Interviewer: A lysine sits in a loop just beyond a helix bearing several acidic side chains. It marks our site on a stress-response A/B barrel domain-containing protein from Emiliania huxleyi, and the binder is a nanobody.

The target sequence is: MYVEKEIPAGFFLSREAAHDAQQLTTLATALAMPVRHIVMFGIKEGTTEAQISTLKTGLAGLKSKIPEIKSFELGFDLKLKGGQTHPAGKNRSCSWAPTFDTKEAYEVYETHEAHIEVINDCIKPIIEPGTRAAIQYEMEE

The starting nanobody is: DVQLQASGGGSVQAGGSLRLSCVASQNLDDDAVLGWYRQVPGSQRERVALIYLRATVYAGSVEGRFTISRDNAKNSIYLQMNNLKPEDSAVYYCRALDDYDYWGQGTQVTVSS

Structure prediction before any mutation:
Amino acid sequence: MYVEKEIPAGFFLSREAAHDAQQLTTLATALAMPVRHIVMFGIKEGTTEAQISTLKTGLAGLKSKIPEIKSFELGFDLKLKGGQTHPAGKNRSCSWAPTFDTKEAYEVYETHEAHIEVINDCIKPIIEPGTRAAIQYEMEE
Amino acid sequence: DVQLQASGGGSVQAGGSLRLSCVASQNLDDDAVLGWYRQVPGSQRERVALIYLRATVYAGSVEGRFTISRDNAKNSIYLQMNNLKPEDSAVYYCRALDDYDYWGQGTQVTVSS
Repeated sequence: MYVEKEIPAGFFLSREAAHDAQQLTTLATALAMPVRHIVMFGIKEGTTEAQISTLKTGLAGLKSKIPEIKSFELGFDLKLKGGQTHPAGKNRSCSWAPTFDTKEAYEVYETHEAHIEVINDCIKPIIEPGTRAAIQYEMEE
Repeated sequence: DVQLQASGGGSVQAGGSLRLSCVASQNLDDDAVLGWYRQVPGSQRERVALIYLRATVYAGSVEGRFTISRDNAKNSIYLQMNNLKPEDSAVYYCRALDDYDYWGQGTQVTVSS
């Protein structure tokens, strides 16, 4: 039966120091406020089902390529009767909302190669001009 | 409407360098995706390099040899091509993905053995 391995005395890190470091790391993580990035945009009339599938696959695939993405939501407007209509006609129909552990993690995501490729290949070709809106905020519990 | 004018192509020996330029007729948004593509006759146009904000992406075949950059004051996009190889011979096109999709007219690059 395997028992937890003991760290020999006199090695680089004592058991007490390892415990204290772990407690400090846990506390620092508990004080960090997660960040949500929410993007909404409209999709051009005439966009094909294949282009929509490419968008879905591209955005969802970012989580496996960018470890900084902790979770995400990707959704399309249901066109429900009580839906909001933008007064200037700049309606949005898609929402991409990834979550990050920190603001710095979001900044890594923003310029990540995989993200740029999805923008270039999946989003920009089908986005309705003038409809993109995005914010980043700290998530409160 | 944005117009893109590409230039700087030419003939060069293998191992040489060229710098392509692409001038936009008006300012491009900071969040536009700017890029260079290339095409040989009979093939599809392929992506060579992209720049978005300050980040860059390169095709594997050119990474370490080519550098894309932008100069907002001059409304210009550049492609510095070093250590050129015969397989780099193509027509090079600049592209700006802003509100709309804009393409330059192309500039020929020919690399001799």

How do they meet?

Designer: Every structure and outcome here is computed, and nothing is measured. Numbering runs sequentially along each chain, with no antibody scheme. The residues we discuss up to 100 are the binder's, and higher ones are the target's. That lysine, Lys124, touches CDR1 and CDR3. CDR2 lies along the helical surface from Glu110 to Asn120, while the framework's Tyr37 and Arg47 add polar contacts.

Interviewer: The first trial puts lysine in place of CDR3's Arg95, which grazes Asn120. Is the predicted effect on affinity enhancing, neutral or detrimental?

Designer: Strongly detrimental, with no reliable pose. So faint a contact doesn't explain that, though arginine may support the loop's shape.

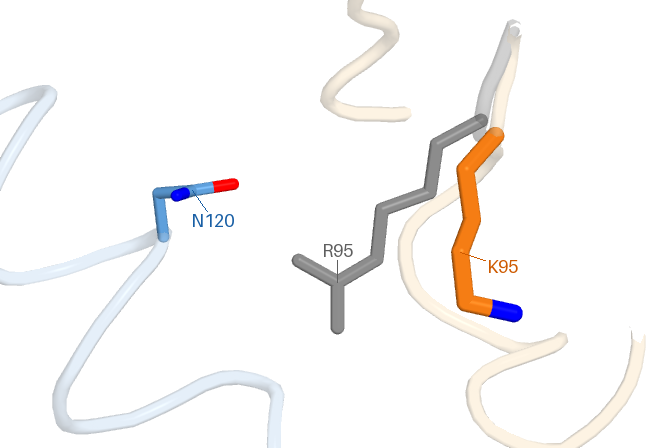
Lysine in place of Arg95 near Asn120, overlaid on the earlier pose, with the old side chain gray, the new orange and target residues blue. These views use one predicted model apiece and draw its polar contacts as dashes; the description keeps to bonds found in a majority of the models.

Interviewer: Take leucine in place of CDR2's Tyr52, which rests against Ile116 and Ile119. True or false: predicted affinity rises.

Designer: False; it falls sharply. Leucine reaches only Ile116, which Ala55 now touches too. It probably lacks the breadth to cover both isoleucines.

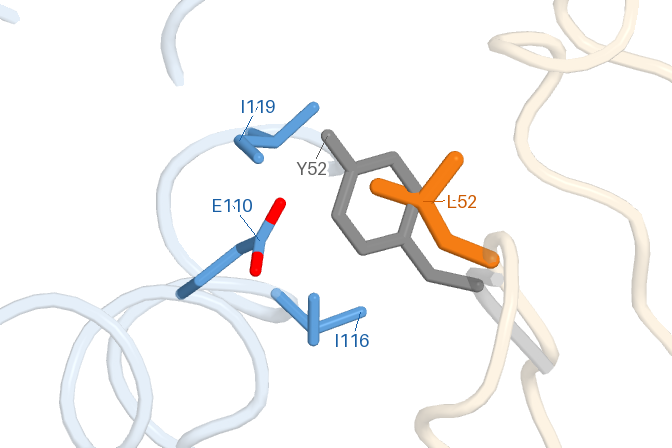
Leucine in place of Tyr52, with Glu110, Ile116 and Ile119.

Interviewer: What about arginine in place of CDR2's Leu53, which leans on Glu110? Is the target predicted to be held more firmly?

Designer: Yes, more firmly, making this the best design so far. Arg53 forms a salt bridge with Glu110, which likely outweighs its closeness to the positive Arg132. Arg54 also pairs with Glu110, Asp31 pairs with Lys124, and Ala55 meets Ile116.

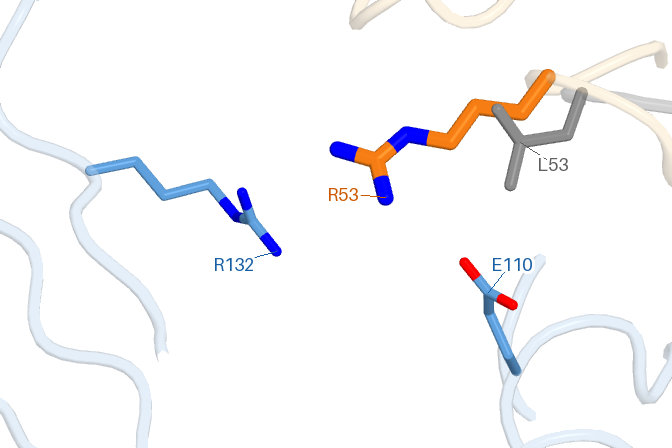
Arginine in place of Leu53, with Glu110 and Arg132.

Interviewer: With Arg53 kept, CDR2 gets methionine in place of Ala55, which touches Thr111 and Ile116, and aspartate in place of Thr56, which skims Glu113. How would you classify the prediction?

Designer: Detrimental, so both are dropped. Neither finds a new partner, and Arg54 loses Thr111. Extra bulk or an acid near Glu113 could be responsible.

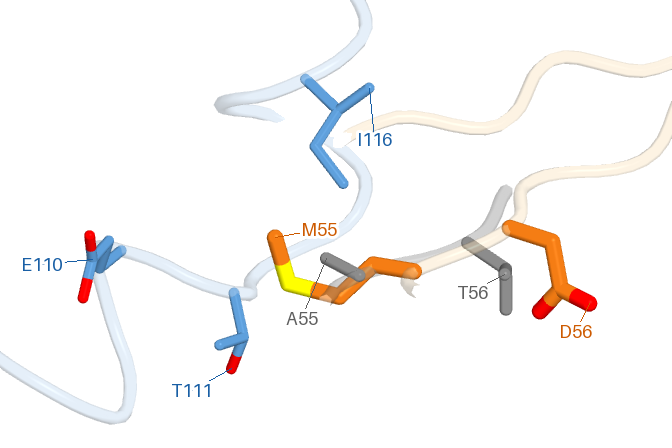
Methionine in place of Ala55 and aspartate in place of Thr56, with Glu110, Thr111 and Ile116.

Interviewer: Now isoleucine in place of CDR1's Val33, glycine in place of Ala55, and phenylalanine in place of CDR3's Leu97. Val33 and Leu97 both contact Asn120 and Lys124, and Ala55 contacts Thr111 and Ile116. True or false: modelled binding improves.

Designer: False; it weakens greatly, and no dependable pose emerges. Two larger side chains might crowd the same patch, but no single swap can be blamed.

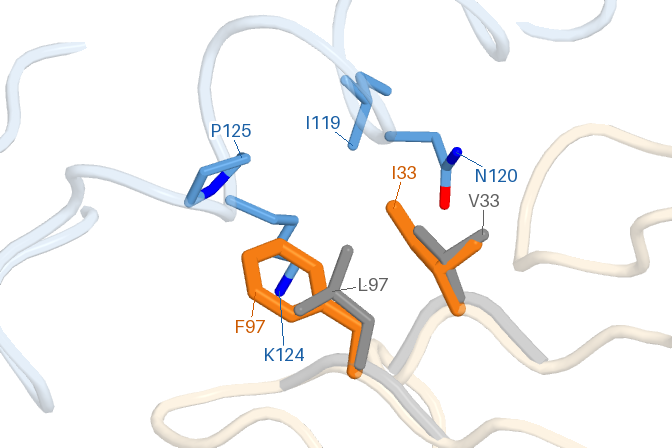
Phenylalanine in place of Leu97 and isoleucine in place of Val33, overlaid on the earlier pose, with Ile119, Asn120, Lys124 and Pro125.

Interviewer: CDR3's Asp99 lies against Pro129. Would methionine in place of Asp99 tighten the predicted hold?

Designer: No, it loosens it. Methionine still touches Pro129, but neighboring Asp98 loses its salt bridge to Lys124, suggesting the loop settles differently.

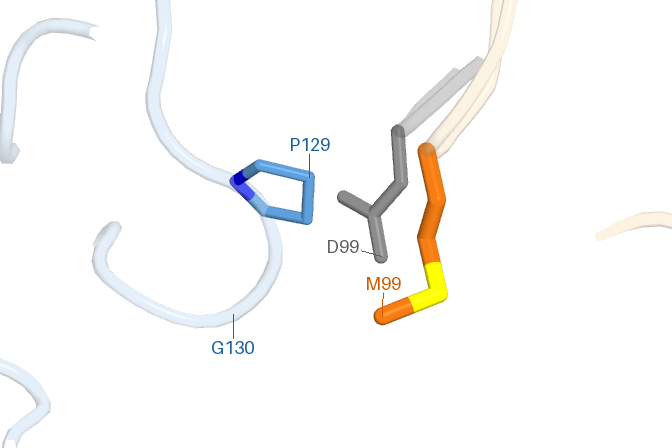
Methionine in place of Asp99, with Pro129 and Gly130.

Interviewer: How do the predictions classify phenylalanine in place of Tyr52, the residue covering Ile116 and Ile119?

Designer: Neutral, so tyrosine stays. Phenylalanine keeps both contacts. Asp31's salt bridge to Lys124 goes, but so does an unfavorable approach of Glu63 to Glu113. The ring seems to matter more than its hydroxyl.

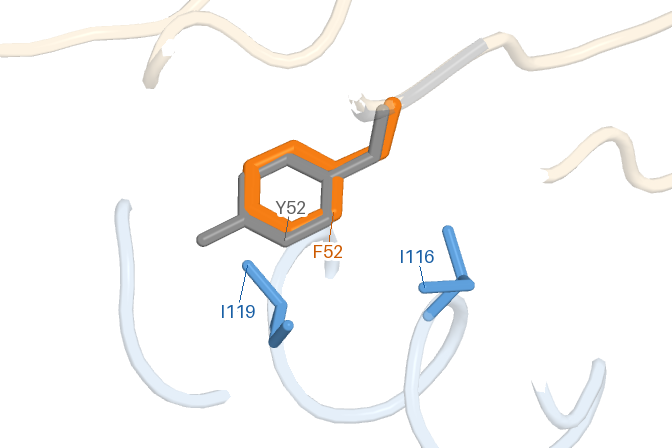
Phenylalanine in place of Tyr52, with Ile116 and Ile119.

Interviewer: Combine that swap with glutamate in place of CDR2's Val57, which touches Glu113 and Ile116, and arginine in place of Asp99, beside Pro129. True or false: computed affinity climbs.

Designer: False; it drops steeply, leaving no trustworthy pose. Phenylalanine alone is tolerated, so suspicion falls on the charge changes. Glu57 could repel Glu113, though it isn't tested separately.

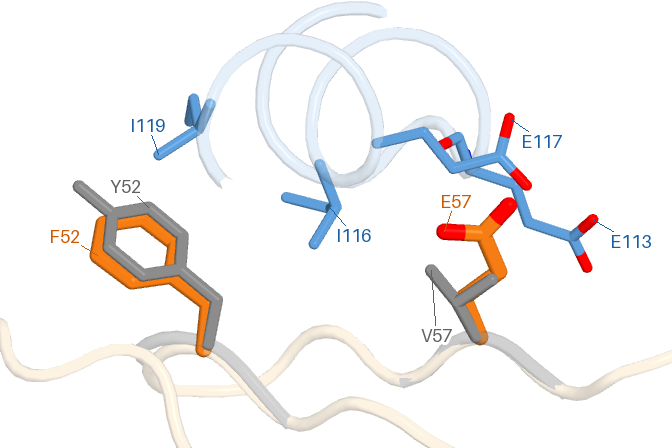
Phenylalanine in place of Tyr52 and glutamate in place of Val57, overlaid on the earlier pose, with Glu113, Ile116, Glu117 and Ile119.

Interviewer: Consider leucine in place of Arg54, proline in place of Leu97 and asparagine in place of Asp98. Arg54 pairs with Glu110 and touches Thr111, Leu97 meets Asn120 and Lys124, and Asp98 pairs with Lys124. Is a firmer grip expected?

Designer: No, a far weaker one, without a convincing pose. Two salt-bridging residues go at once, and proline may distort CDR3. Their shares can't be separated.

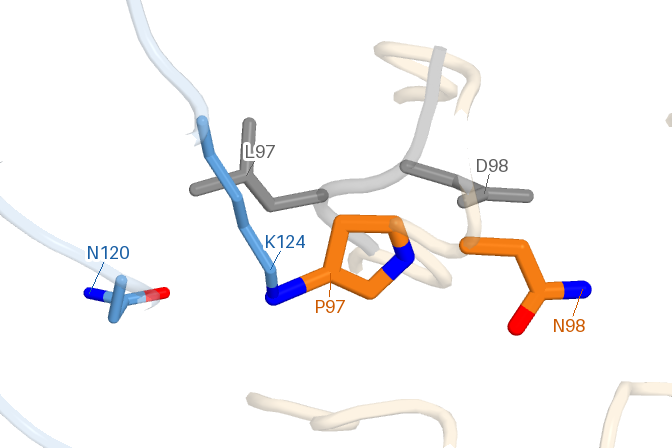
Proline in place of Leu97 and asparagine in place of Asp98, with Asn120 and Lys124.

Interviewer: Next is isoleucine in place of Val57, against Glu113 and Ile116, with phenylalanine in place of CDR3's Tyr100, which brushes Pro129. Enhancing, neutral or detrimental in the model?

Designer: Detrimental. Isoleucine keeps the same partners and phenylalanine sits more fully on Pro129, while Arg54 slips off Thr111. Those small shifts don't clearly explain the decline.

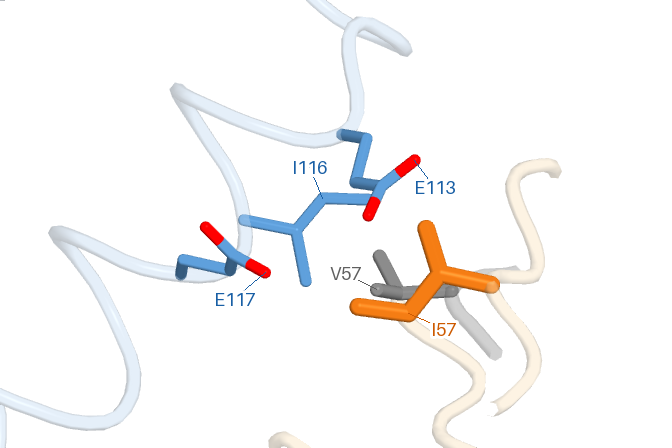
Isoleucine in place of Val57, with Glu113, Ile116 and Glu117.

Interviewer: Try asparagine in place of Arg54, the partner of Glu110 and Thr111, with phenylalanine in place of Leu97, against Asn120 and Lys124. True or false: predicted affinity goes up.

Designer: True, and both swaps join the best design so far. Asn54 has no lasting contact, and Phe97 lies against Lys124 and Pro125. Asp31 gains Arg132 and Val33 gains Ile119, although Asp98 loses its salt bridge. The ring may suit the nonpolar surfaces of proline and lysine's stem, but the pair shares the credit.

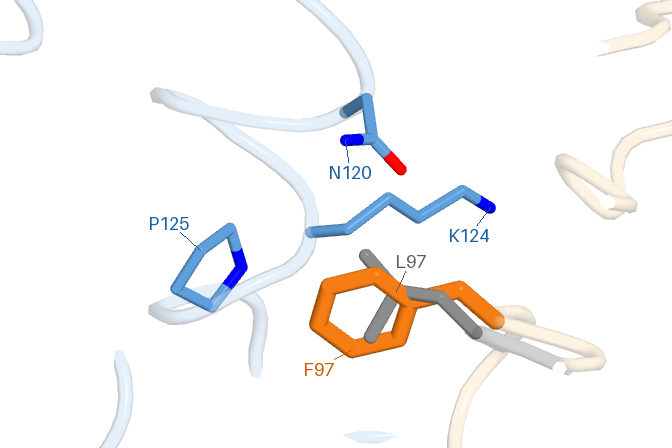
Phenylalanine in place of Leu97, with Asn120, Lys124 and Pro125.

Interviewer: From there, take alanine in place of Asn54, glycine in place of Ala55 and threonine in place of Val57. Asn54 is largely free, Ala55 touches Thr111 and Ile116, and Val57 touches Glu113, Ile116 and Glu117. Does the modelled hold get firmer?

Designer: Yes, and all three carry forward. Ala54 and Gly55 only graze the target, Thr57 hydrogen-bonds to Glu113, and Arg53 adds packing against Glu110. Small residues may let CDR2 settle better, though none is tested alone.

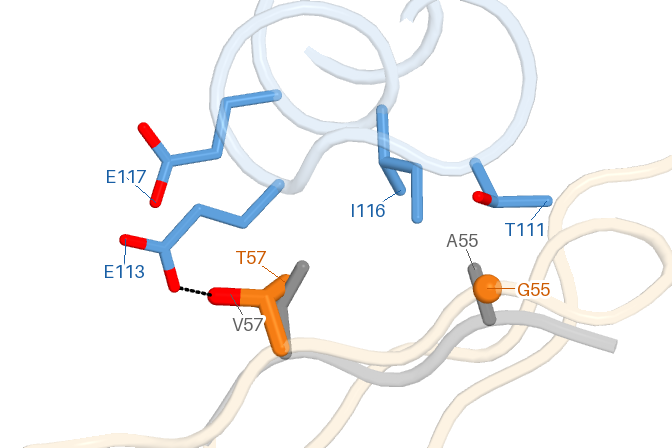
Threonine in place of Val57 and glycine in place of Ala55, with Thr111, Glu113, Ile116 and Glu117.

Interviewer: Tyr52 still covers Ile116 and Ile119. How would you classify the predicted effect of methionine in place of Tyr52?

Designer: Severely detrimental, and the pose becomes uncertain. Alongside leucine and phenylalanine, this suggests the patch needs a flat aromatic ring, and hydrophobicity alone isn't enough.

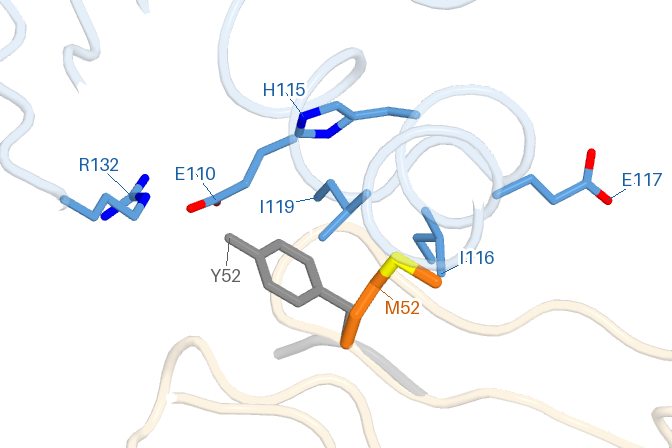
Methionine in place of Tyr52, overlaid on the earlier pose, with target residues including Ile116 and Ile119.

Interviewer: CDR1's Asp31 forms salt bridges with Lys124 and Arg132, plus a backbone hydrogen bond to Lys124. True or false: glycine in place of Asp31 boosts computed affinity.

Designer: False; it plunges, and no credible pose remains. Glycine removes a charge that serves two basic residues, and it may also loosen the backbone.

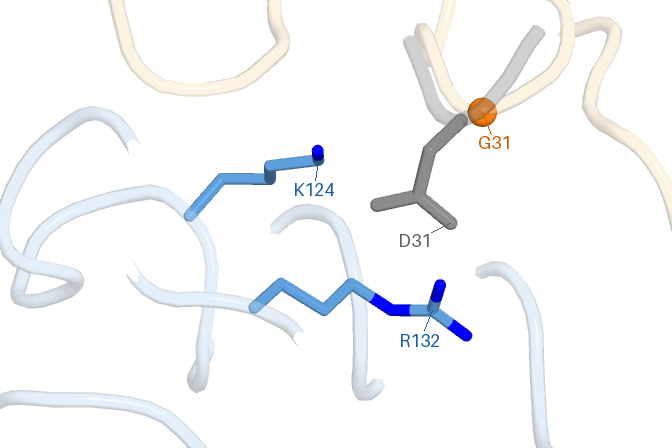
Glycine in place of Asp31, overlaid on the earlier pose, with Lys124 and Arg132.

Interviewer: Now isoleucine in place of Val33, leucine in place of Phe97 and glycine in place of Tyr100. Val33 touches Ile119, Asn120 and Lys124, Phe97 touches Lys124 and Pro125, and Tyr100 touches Pro129. Is tighter binding predicted?

Designer: No, looser. Isoleucine keeps valine's partners, but leucine misses Pro125, glycine leaves Pro129, and Arg53 loses its packing on Glu110. Reduced cover over the prolines is a plausible cause.

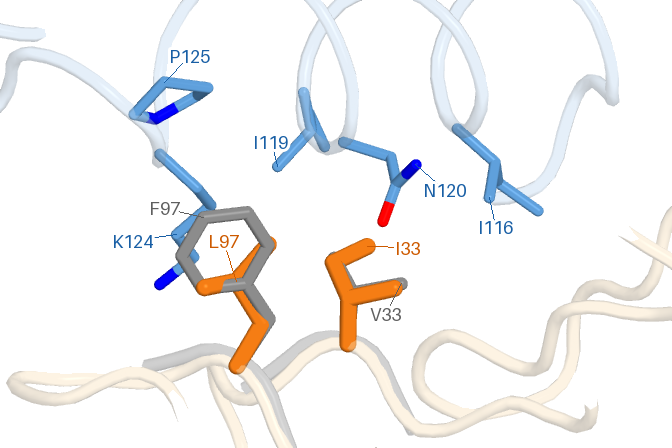
Isoleucine in place of Val33 and leucine in place of Phe97, with Ile116, Ile119, Asn120, Lys124 and Pro125.

Interviewer: Repeat the swaps at Val33 and Tyr100, keep Phe97, and add proline in place of Tyr58, which has no stable target contact. Which class does the prediction give?

Designer: Detrimental. Ile33 keeps the same contacts, Gly100 has none, and Pro58 skims Glu113. The hydrogen bonds from Tyr37 to Asn120 and Thr57 to Glu113 vanish. Proline may bend CDR2, but the other swaps could contribute.

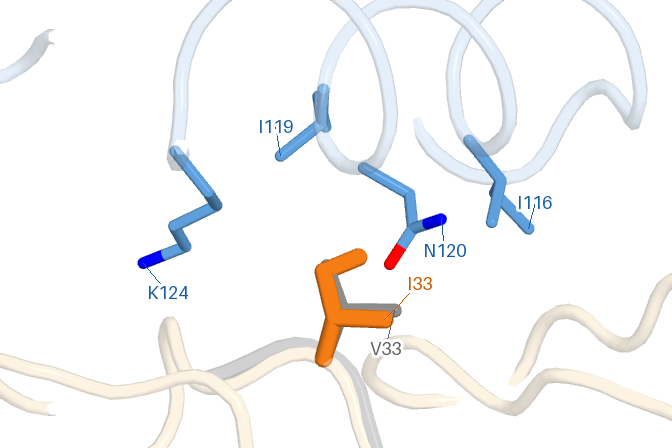
Isoleucine in place of Val33, with Ile116, Ile119, Asn120 and Lys124.

Interviewer: Thr57 touches and hydrogen-bonds to Glu113. True or false: leucine in place of Thr57 raises predicted affinity.

Designer: False; it stays about level, so threonine remains. Leucine rests against Glu113 and Glu117, and that packing apparently makes up for the hydrogen bond.

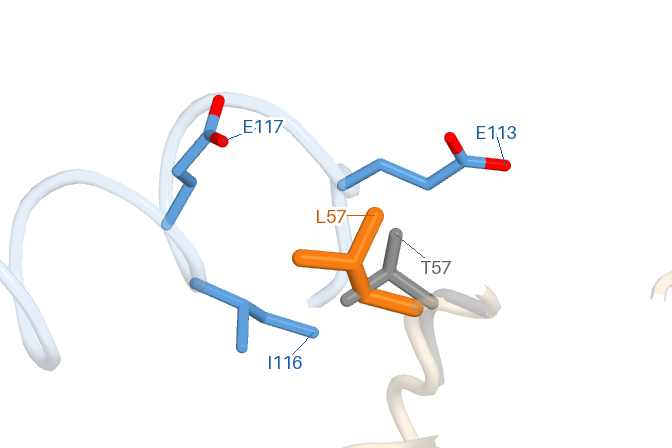
Leucine in place of Thr57, with Glu113, Ile116 and Glu117.

Interviewer: Take isoleucine in place of CDR1's Ala32, histidine in place of Arg53 and threonine in place of Ala54. Ala32 grazes Lys124, Arg53 pairs with Glu110 near Arg132, and Ala54 grazes Thr111. Is the target expected to be bound more firmly?

Designer: No, much less firmly. Ile32 makes no consistent contact and Thr54 still only brushes Thr111. His53 touches and hydrogen-bonds to Glu110 without a salt bridge. That lost pairing is a likely contributor, though not isolated.

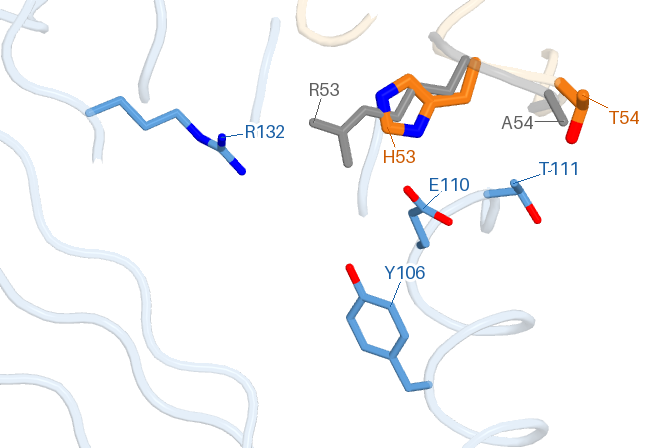
Histidine in place of Arg53 and threonine in place of Ala54, with Tyr106, Glu110, Thr111 and Arg132.

Interviewer: Which design comes out best overall?

Designer: The one from the twelfth trial, carrying Arg53, Ala54, Gly55, Thr57 and Phe97. It is predicted to bind far better than the start, with a confidently modelled interface.

Its sequence is: DVQLQASGGGSVQAGGSLRLSCVASQNLDDDAVLGWYRQVPGSQRERVALIYRAGTTYAGSVEGRFTISRDNAKNSIYLQMNNLKPEDSAVYYCRAFDDYDYWGQGTQVTVSS

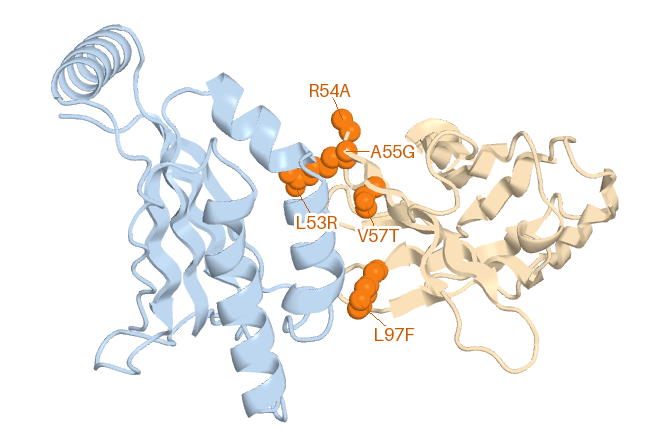
The whole final complex, with the target pale blue, the binder pale orange and side chains that differ from the start as orange spheres.

Interviewer: So what does this target want from a binder?

Designer: The predictions favor an aromatic ring at 52 over Ile116 and Ile119, flanked by complementary charges: arginine at 53 for Glu110, and aspartate at 31 for Lys124 and Arg132. Position 57 accepts threonine or leucine against Glu113. Small residues at 54 and 55 and phenylalanine at 97, over Lys124 and Pro125, are favored too, though only in combinations.

They also favor keeping Arg95, Asp99 and, less certainly, Val33 and Tyr100. Tyr37, Arg47 and Leu50 complete the interface along the helix but are never varied. Avoid leucine or methionine at 52, glycine at 31, lysine at 95 and methionine at 99. On weaker evidence from grouped swaps, avoid acids facing Glu113 and prolines at 58 or 97.